The target is a glutaredoxin domain-containing protein from Archaea.

Target sequence: MKKTILFVMPSCDKCIDIKRYFDEKNISYKLYNIATIEGMDEFKRIYNKIKDQIKHNPDGSVCIPVVLFFDDKENLINAANSLDEVKRITEHASLRELNQG

Starting binder sequence: DEEESSEEEARFLLELLAWVLALVLRRKFKASDAGVERFFEVYSKFREDPRKITRRAVRRYLRRYGIDFREVLREFLRENPGRYRRFAQ

Folding the sequences together gives this model.
């Protein structure tokens, strides 16, 4: 994985959990708060690339947090909306690296 | 001077729009006929030409989607005390 992005919103406990996990595991990531100009600019920029791979609520709204894992060519490898999904993705990636001797 | 005042107000209104869109994404507002992509278009339009960003233009656009400008302004200022107080009308 080349680039990891975490999109958050204010007052988001699930977002805090993912940030803590990334920090504890020394996983590099870019943090964007979509309730800001900078965060909205980034989310809007990539939305069409990711919209079919992220979770939406029944009314069409986006589930927050959104975690995105990109390769070095900015292709989306995986998306996650919860800590459990993030752990699954990052732990499987580490296992693959160990097995590729 | 007028451009400096416009730039400050334009940043205020863009922050408000980003905040409103974030609330739509969280389902705080059920926007009439609006989808995420429609709000991206609104945001982009104002982002591309900051000189056209006025309270009147923003209010008119939000009204098309069933969002009351004064309601969202009050909530935005409650969440951001002090930063944009001069725009609290």
């Amino acid at each position: 994985m080349k680039k990891t992005i975490l999109f958050v919103m204010p007052s988001c406990d699930k977002c805090i959990d993912i940030k803590r996990y990334f920090d504890e595991k020394n996983i590099s990531y870019k943090l964007y708060n979509i309730a800001t100009i900078e965060g909205m600019d980034e989310f809007k920029r990539i939305y069409n690339k990711i919209k079919d791979q992220i979770k939406h609520n029944p009314d069409g709204s986006v589930c927050i947090p959104v975690v995105l894992f990109f390769d070095d060519k900015e292709n989306l490898i995986n998306a996650a909306n919860s800590l459990d999904e993030v752990k699954r993705i990052t732990e499987h990636a580490s296992l693959r690296e160990l097995n590729q001797g | 001077d007028e451009e400096e005042s416009s730039e400050e107000e334009a940043r205020f209104l863009l922050e408000l729009l980003a905040w409103v869109l974030a609330l739509v994404l969280r389902r705080k507002f059920k926007a009439s006929d609006a989808g995420v992509e429609r709000f991206f278009e609104v945001y982009s339009k104002f982002r591309e030409d900051p000189r056209k960003i006025t309270r009147r233009a923003v209010r008119r656009y939000l009204r098309r989607y069933g969002i009351d400008f004064r309601e969202v302004l009050r909530e935005f200022l409650r969440e951001n005390p002090g930063r944009y107080r001069r725009f609290a009308q």

Every structure and outcome here is a computed prediction, and none rests on a binding measurement.

## Trial 1: Position 44

What does S44->Y do in the second helix of the starting binder, our first template? Predicted binding is weaker. The serine forms a hydrogen bond with the target's K44, whereas the tyrosine variant cannot be placed reliably on the target. A large ring may be hard to fit where a short polar side chain meets the lysine.

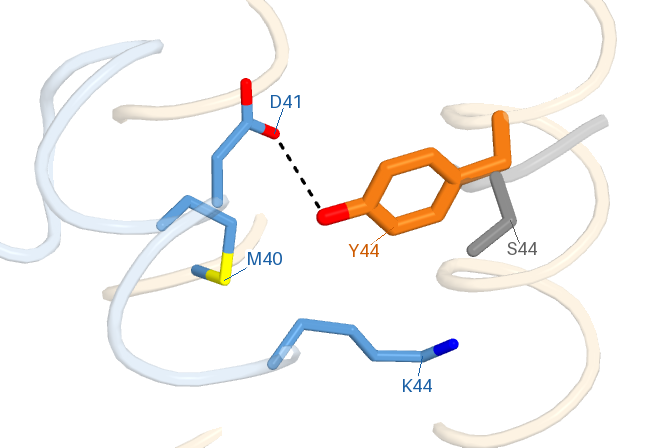
S44->Y near the target's M40, D41 and K44, with the old side chain in gray, the new one in orange and target residues in blue. In every panel, a dashed line is a polar contact in that particular model; the text follows the consensus of the predictions, so the two can differ.

## Trial 2: Arginine to phenylalanine

How does the binder respond to R47->F, a turn further along that helix? It is predicted to bind more weakly. R47 makes a salt bridge with the target's D41, and without it the model finds no dependable binding arrangement. Phenylalanine offers an aspartate neither a positive charge nor a hydrogen bond, which probably explains the loss.

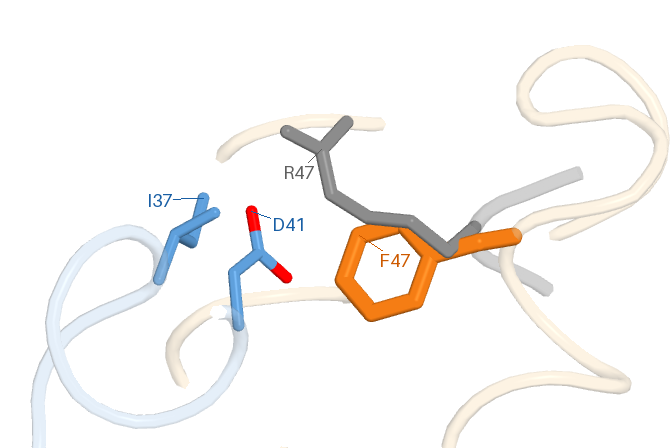
R47->F overlaid on the template's pose, beside the target's I37 and D41.

## Trial 3: Changes in both helices

What happens with V24->P/V36->I/Y43->A? The result is weaker predicted binding, with the binder's position left uncertain. In the template, V24 only grazes the target's S61, and V36 rests against the target's Y47. The binder's Y43 does more, lying against the target's M40 and K44 and hydrogen bonding to D41 and the backbone of I37. Alanine cannot fill that role, and proline could distort the first helix, but their effects cannot be separated here.

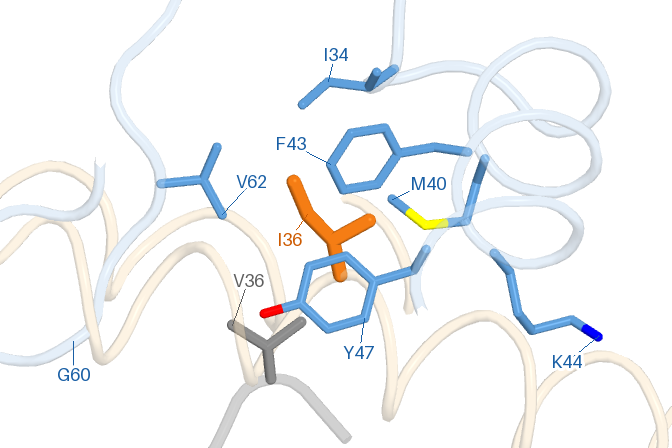
V36->I overlaid on the template's pose, among the target's I34, M40, F43, K44, Y47, G60 and V62.

## Trial 4: Position 25

How does L25->Y fare near the end of the first helix? Predicted binding weakens. The leucine nestles against the target's I34 and V62, and its backbone hydrogen bonds to that of V62. With tyrosine, no trustworthy complex emerges. Its long, rigid side chain and polar tip may suit this hydrophobic spot poorly.

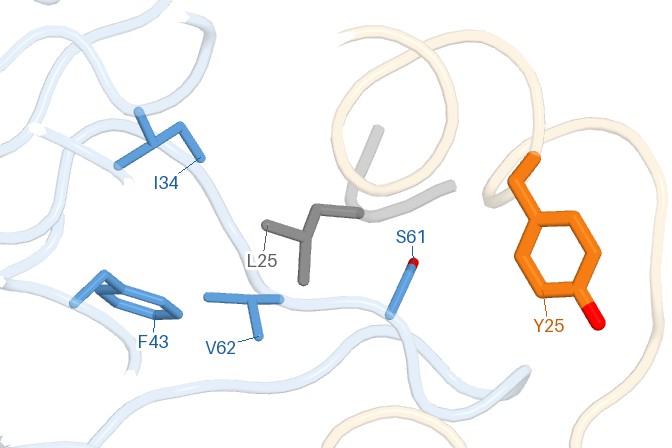
L25->Y overlaid on the template's pose, with the target's I34, F43, S61 and V62.

## Trial 5: Two neighboring pairs

What comes of L25->I/R26->S/V36->I/E37->D? Predicted binding is stronger, and this variant becomes the template. I25 keeps the side-chain contact and backbone hydrogen bond with the target's V62, while trading I34 for M40 and F43. That hydrophobic cluster is a plausible match for a branched, nonpolar side chain.

The binder's S26 still touches the target's M9, although the binder's A22 no longer does, and in the second helix I36 keeps the contact with the target's Y47. The shorter D37 gives up the salt bridge to the target's K51 and only brushes Y47 and N48. That bridge therefore looks dispensable, though no single substitution can take credit for the gain.

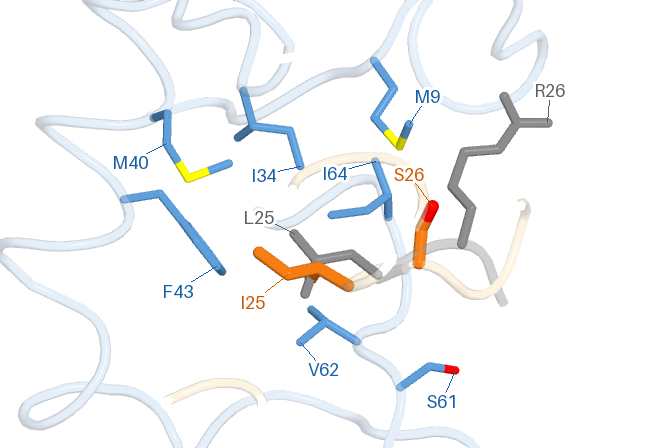
L25->I and R26->S with the target's M9, I34, M40, F43, S61, V62 and I64.

## Trial 6: Leucine, histidine and lysine

Where does A18->L/L23->H/R47->K take the design? It leads to weaker predicted binding. In the first helix, L18 adds the target's A35 and I37 to the alanine's contacts with T36 and M40, and H23 meets the target's M9 more fully than leucine does. K47 preserves the salt bridge to the target's D41 but loses touch with I37.

Elsewhere, the binder's E15 loses the target's I37, and the binder's Y43 loses the target's K44. The larger residue at 18 may gain its contacts by displacing others.

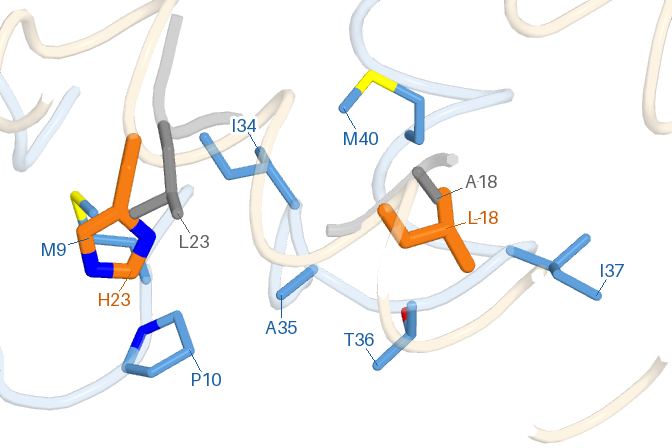
A18->L and L23->H with the target's M9, P10, I34, A35, T36, I37 and M40.

## Trial 7: Serine to lysine

What is the effect of S26->K at the end of the first helix? The variant has weaker predicted binding, so the serine stays. Both side chains touch the target's M9, and the contacts do not explain the difference. A long, charged side chain may simply have little to gain beside a methionine.

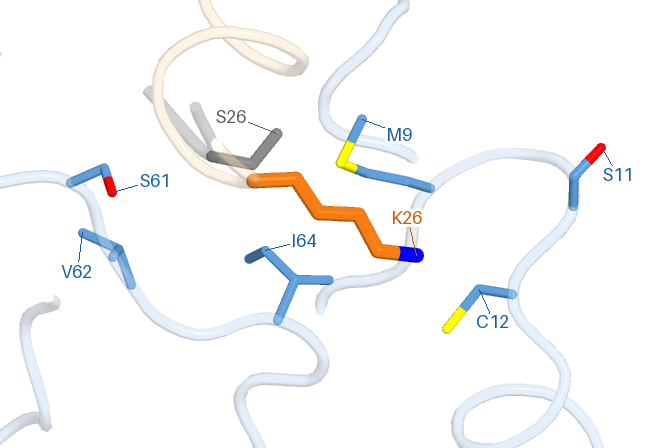
S26->K near the target's M9, S11, C12, S61, V62 and I64.

## Trial 8: Helices and loop together

How does R11->A/E15->M/R27->H/S44->Y turn out? Predicted binding is much weaker, and the model cannot settle on a complex. In the template, R11 and E15 lie against the target's I37. The loop residue R27 touches the target's S61 and forms a salt bridge with D59, while S44 hydrogen bonds to the target's K44. Tyrosine at 44 is already unfavorable alone, making it a suspect, but the other substitutions may contribute.

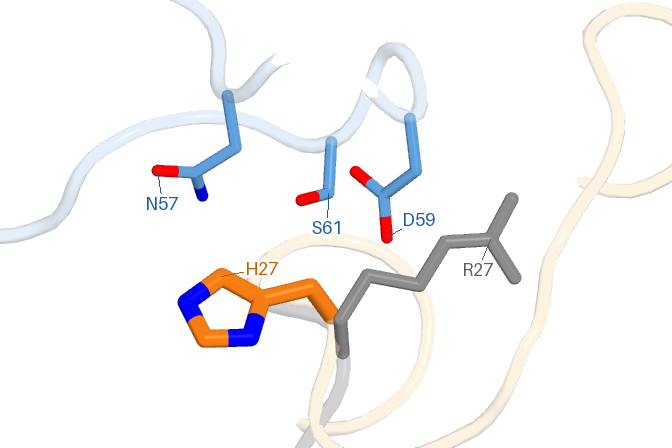
R27->H beside the target's N57, D59 and S61.

## Trial 9: Alanine, threonine and aspartate

What does E15->A/G35->T/S44->D change? Predicted binding stays about the same, and the template is kept. A15 still reaches the target's I37, while binder loop position 35 has no lasting target contact as either glycine or threonine. D44 replaces the serine's hydrogen bond with a salt bridge to the target's K44, and the binder's R47 loses its contact with the target's I37. A short acid appears tolerable beside the lysine, but the combination brings no net benefit.

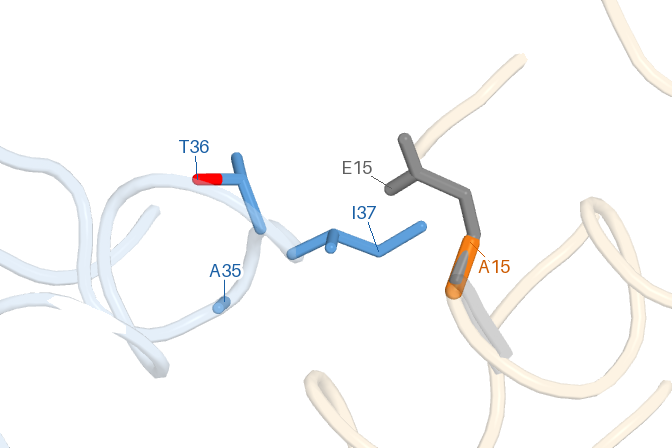
E15->A with the target's A35, T36 and I37.

## Trial 10: The nonpolar face

What follows from L14->F/A18->N/L21->H/F40->Y? Predicted binding is far weaker, with no credible placement of the binder. The template's L14 meets the target's I37, its A18 meets T36 and M40, and its L21 also meets M40. From the second helix, the binder's F40 lies against the target's M40, F43, K44 and Y47. Three of these substitutions put polar groups around the target's methionine, where burying them could be costly, though none is isolated here.

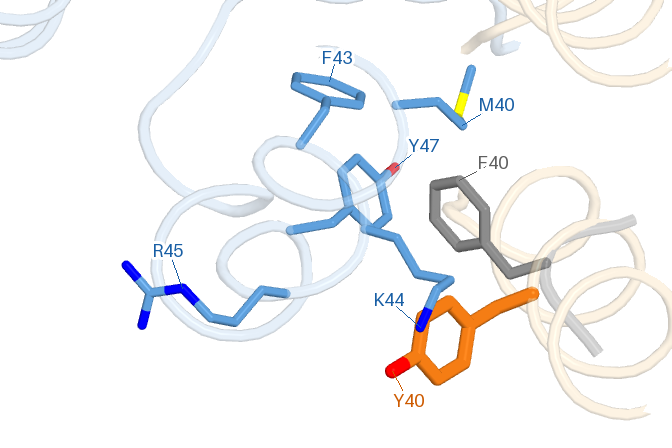
F40->Y overlaid on the template's pose, with the target's M40, F43, K44, R45 and Y47.

## Trial 11: Tyrosine to glycine

How does the design take Y43->G in the second helix? Much weaker binding is predicted, and the binding mode becomes uncertain. The tyrosine's ring lies against the target's M40 and K44, and its hydroxyl hydrogen bonds to D41. Glycine offers neither and tends to destabilize helices. Both effects may matter, and the lost side chain also fits the result in trial 3, which includes alanine here.

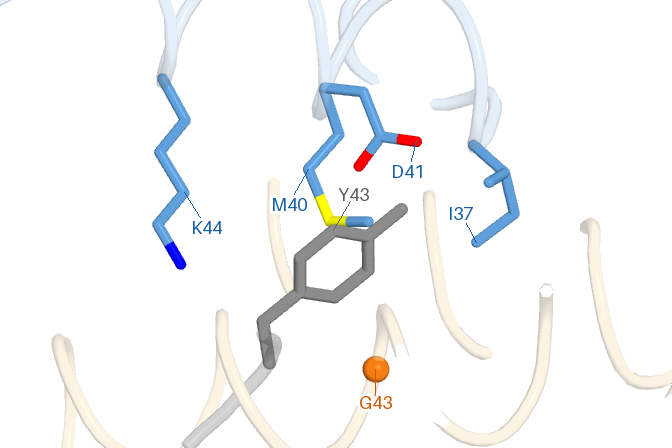
Y43->G with the target's I37, M40, D41 and K44.

## Trial 12: Along the first helix

What about E15->D/A18->V/L23->Y/I25->H? This set weakens predicted binding. D15 barely reaches the target's I37, and V18 gains the target's A35 but loses M40. Y23 skims the target's P10 and S11 instead of M9. H25 touches only the target's S61, giving up M40, F43 and V62 along with the backbone hydrogen bond.

The binder's I36 picks up the target's V62, but its R27, Y43 and R47 lose contact with the target's D59, K44 and I37, respectively. Losing the hydrophobic anchor at 25 is a plausible cause, though unproven.

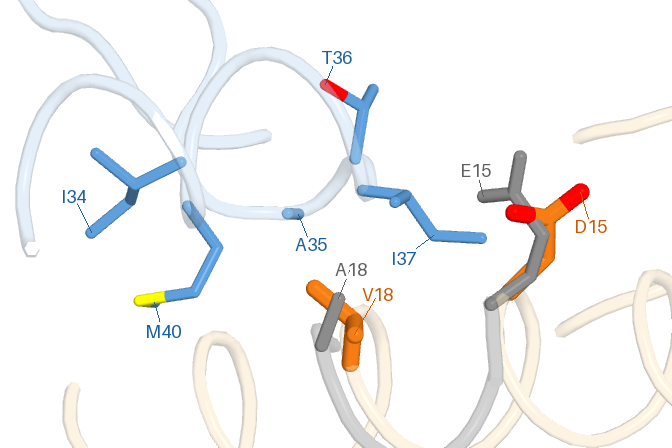
A18->V and E15->D near the target's I34, A35, T36, I37 and M40.

## Trial 13: One added hydroxyl

What does F40->Y do on its own? Predicted binding comes out weaker. The tyrosine touches the same target residues as the phenylalanine: M40, F43, K44 and Y47. Meanwhile, the binder's E15 gains a hydrogen bond to the backbone of the target's I37, and the binder's Y43 slips away from the target's K44. The added hydroxyl shows no hydrogen bond to the target, so it may be an uncompensated burden in a largely nonpolar site.

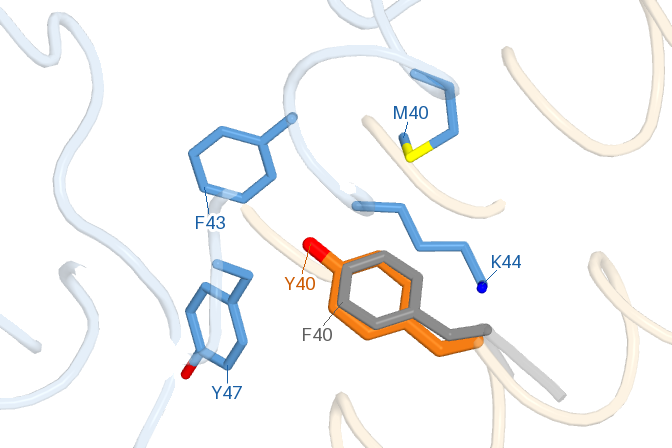
F40->Y among the target's M40, F43, K44 and Y47.

## Trial 14: Tryptophan to tyrosine

How does W19->Y in the first helix compare? It strengthens predicted binding and is carried into the template. Tryptophan rests against the target's A35, which the smaller tyrosine only grazes, and a hydrogen bond appears between the binder's E79 and the target's S11. The smaller ring may let the binder sit a little differently, since the local contact alone does not explain the gain.

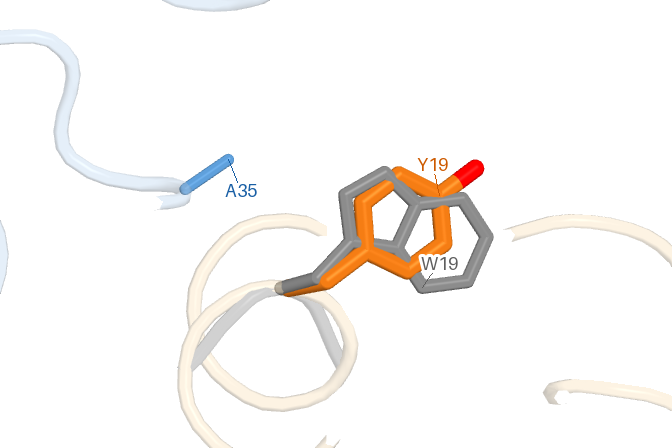
W19->Y beside the target's A35.

## Trial 15: Positions 14, 19 and 36

What is the outcome of L14->I/Y19->H/I36->S? Predicted binding becomes much weaker. I14 keeps the contact with the target's I37, H19 sits closer against the target's A35, and the binder's A18 regains the target's M40. S36, however, has no persistent target contact, whereas isoleucine leans on the target's Y47. Losing that nonpolar contact is the most visible explanation, although the other substitutions could share the blame.

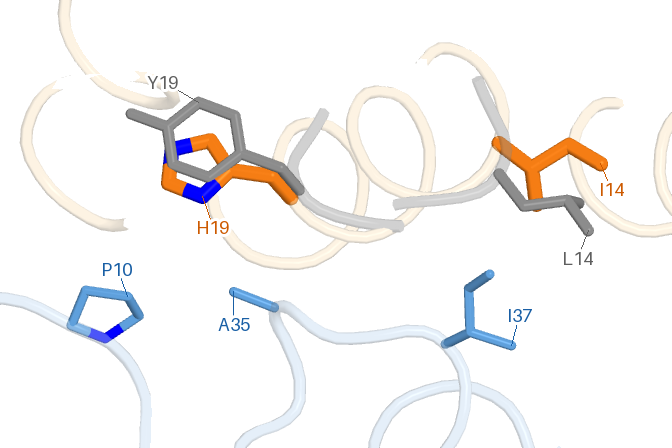
Y19->H and L14->I with the target's P10, A35 and I37.

## Trial 16: Alanine to tyrosine

What happens with A18->Y alone? The prediction is for far weaker binding, without a reliable structure for the complex. A18 sits against the target's T36, where the first helix passes close to the target and a tyrosine probably has no room. Variants containing leucine, asparagine or valine here also have weaker predicted binding, though each carries other substitutions.

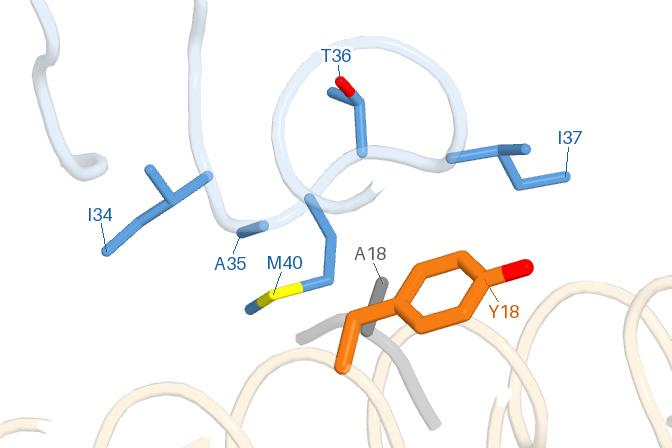
A18->Y near the target's I34, A35, T36, I37 and M40.

## Trial 17: Position 27

How does R27->G play out in the loop after the first helix? Predicted binding is stronger, and the glycine joins the template. By this stage R27 makes only glancing contact with the target's D59 and S61. Glycine still brushes S61, and the binder's K30 now forms a salt bridge with the target's D59. A more flexible loop may help the lysine reach that acid.

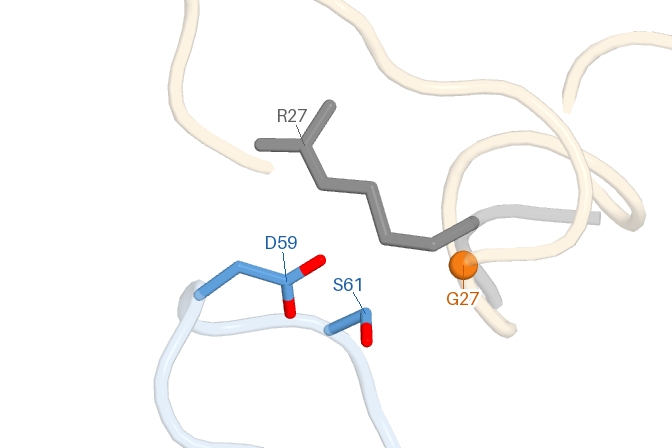
R27->G with the target's D59 and S61.

## Trial 18: Positions 15, 33 and 35

What does E15->A/D33->G/G35->T bring? Binding is predicted to be stronger, and all three substitutions are kept. A15 maintains the contact with the target's I37, while binder loop positions 33 and 35 have no stable target contact before or after. The contacts leave the gain unexplained, though loop shape may play a part. E15->A and G35->T also appear in the neutral trial 9, but its template and third substitution differ, so D33->G cannot be singled out.

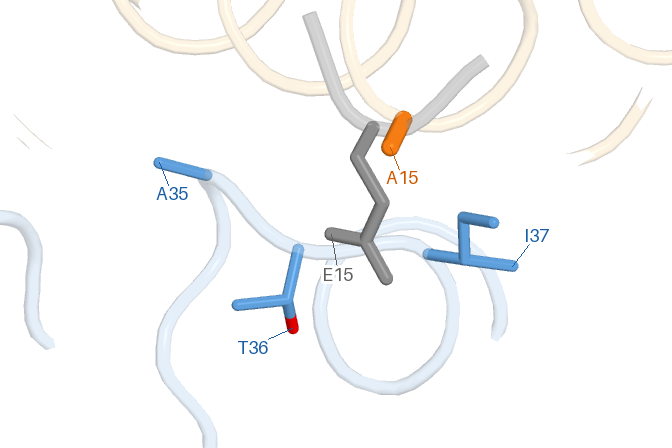
E15->A beside the target's A35, T36 and I37.

## What the predictions favor

The design from trial 18 is the best overall, with far stronger predicted binding than the start and a confidently modelled interface. It carries E15->A/W19->Y/L25->I/R26->S/R27->G/D33->G/G35->T/V36->I/E37->D.

Final binder sequence: DEEESSEEEARFLLALLAYVLALVISGKFKASGATIDRFFEVYSKFREDPRKITRRAVRRYLRRYGIDFREVLREFLRENPGRYRRFAQ

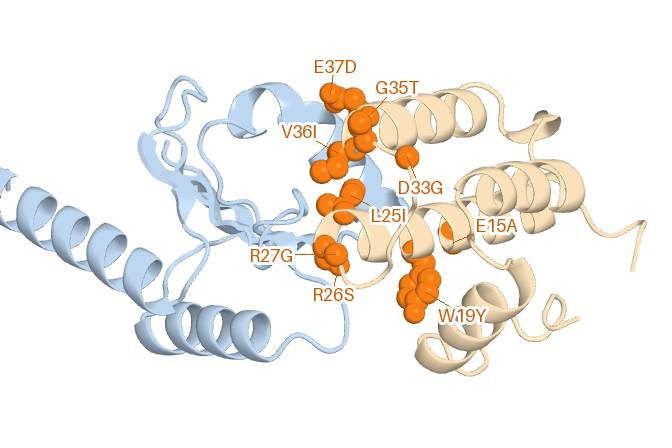
The final complex, with the target in pale blue, the binder in pale orange and side chains that differ from the start as orange spheres.

The predictions favor a nonpolar face built around the target's M40. In the binder's first helix, L14 and A15 cover the target's I37, A18 and L21 meet M40, and A22 lies against I34 and A35. Position 18 does best small. Position 25 suits an aliphatic residue such as isoleucine, which touches the target's M40, F43 and V62 and hydrogen bonds to V62 through its backbone. In the second helix, the binder's F40 spans the target's M40, F43, K44 and Y47, while a hydrophobic residue at 36 supports the contact with Y47.

Polar contacts complete the interface. The binder's Y43 hydrogen bonds to the target's D41 and I37 backbone, R47 supplies a positive charge for D41, and a short polar residue at 44 meets the target's K44. Toward the edge, tyrosine is preferred to tryptophan at binder position 19, serine to lysine at 26, and glycine to arginine at 27, while the loop's K28 touches the target's M9 and hydrogen bonds to the S11 backbone.

The predictions argue against tyrosine at binder positions 18, 25, 40 or 44, against stripping away the side chain of Y43, and against replacing the charge of R47 with a nonpolar ring.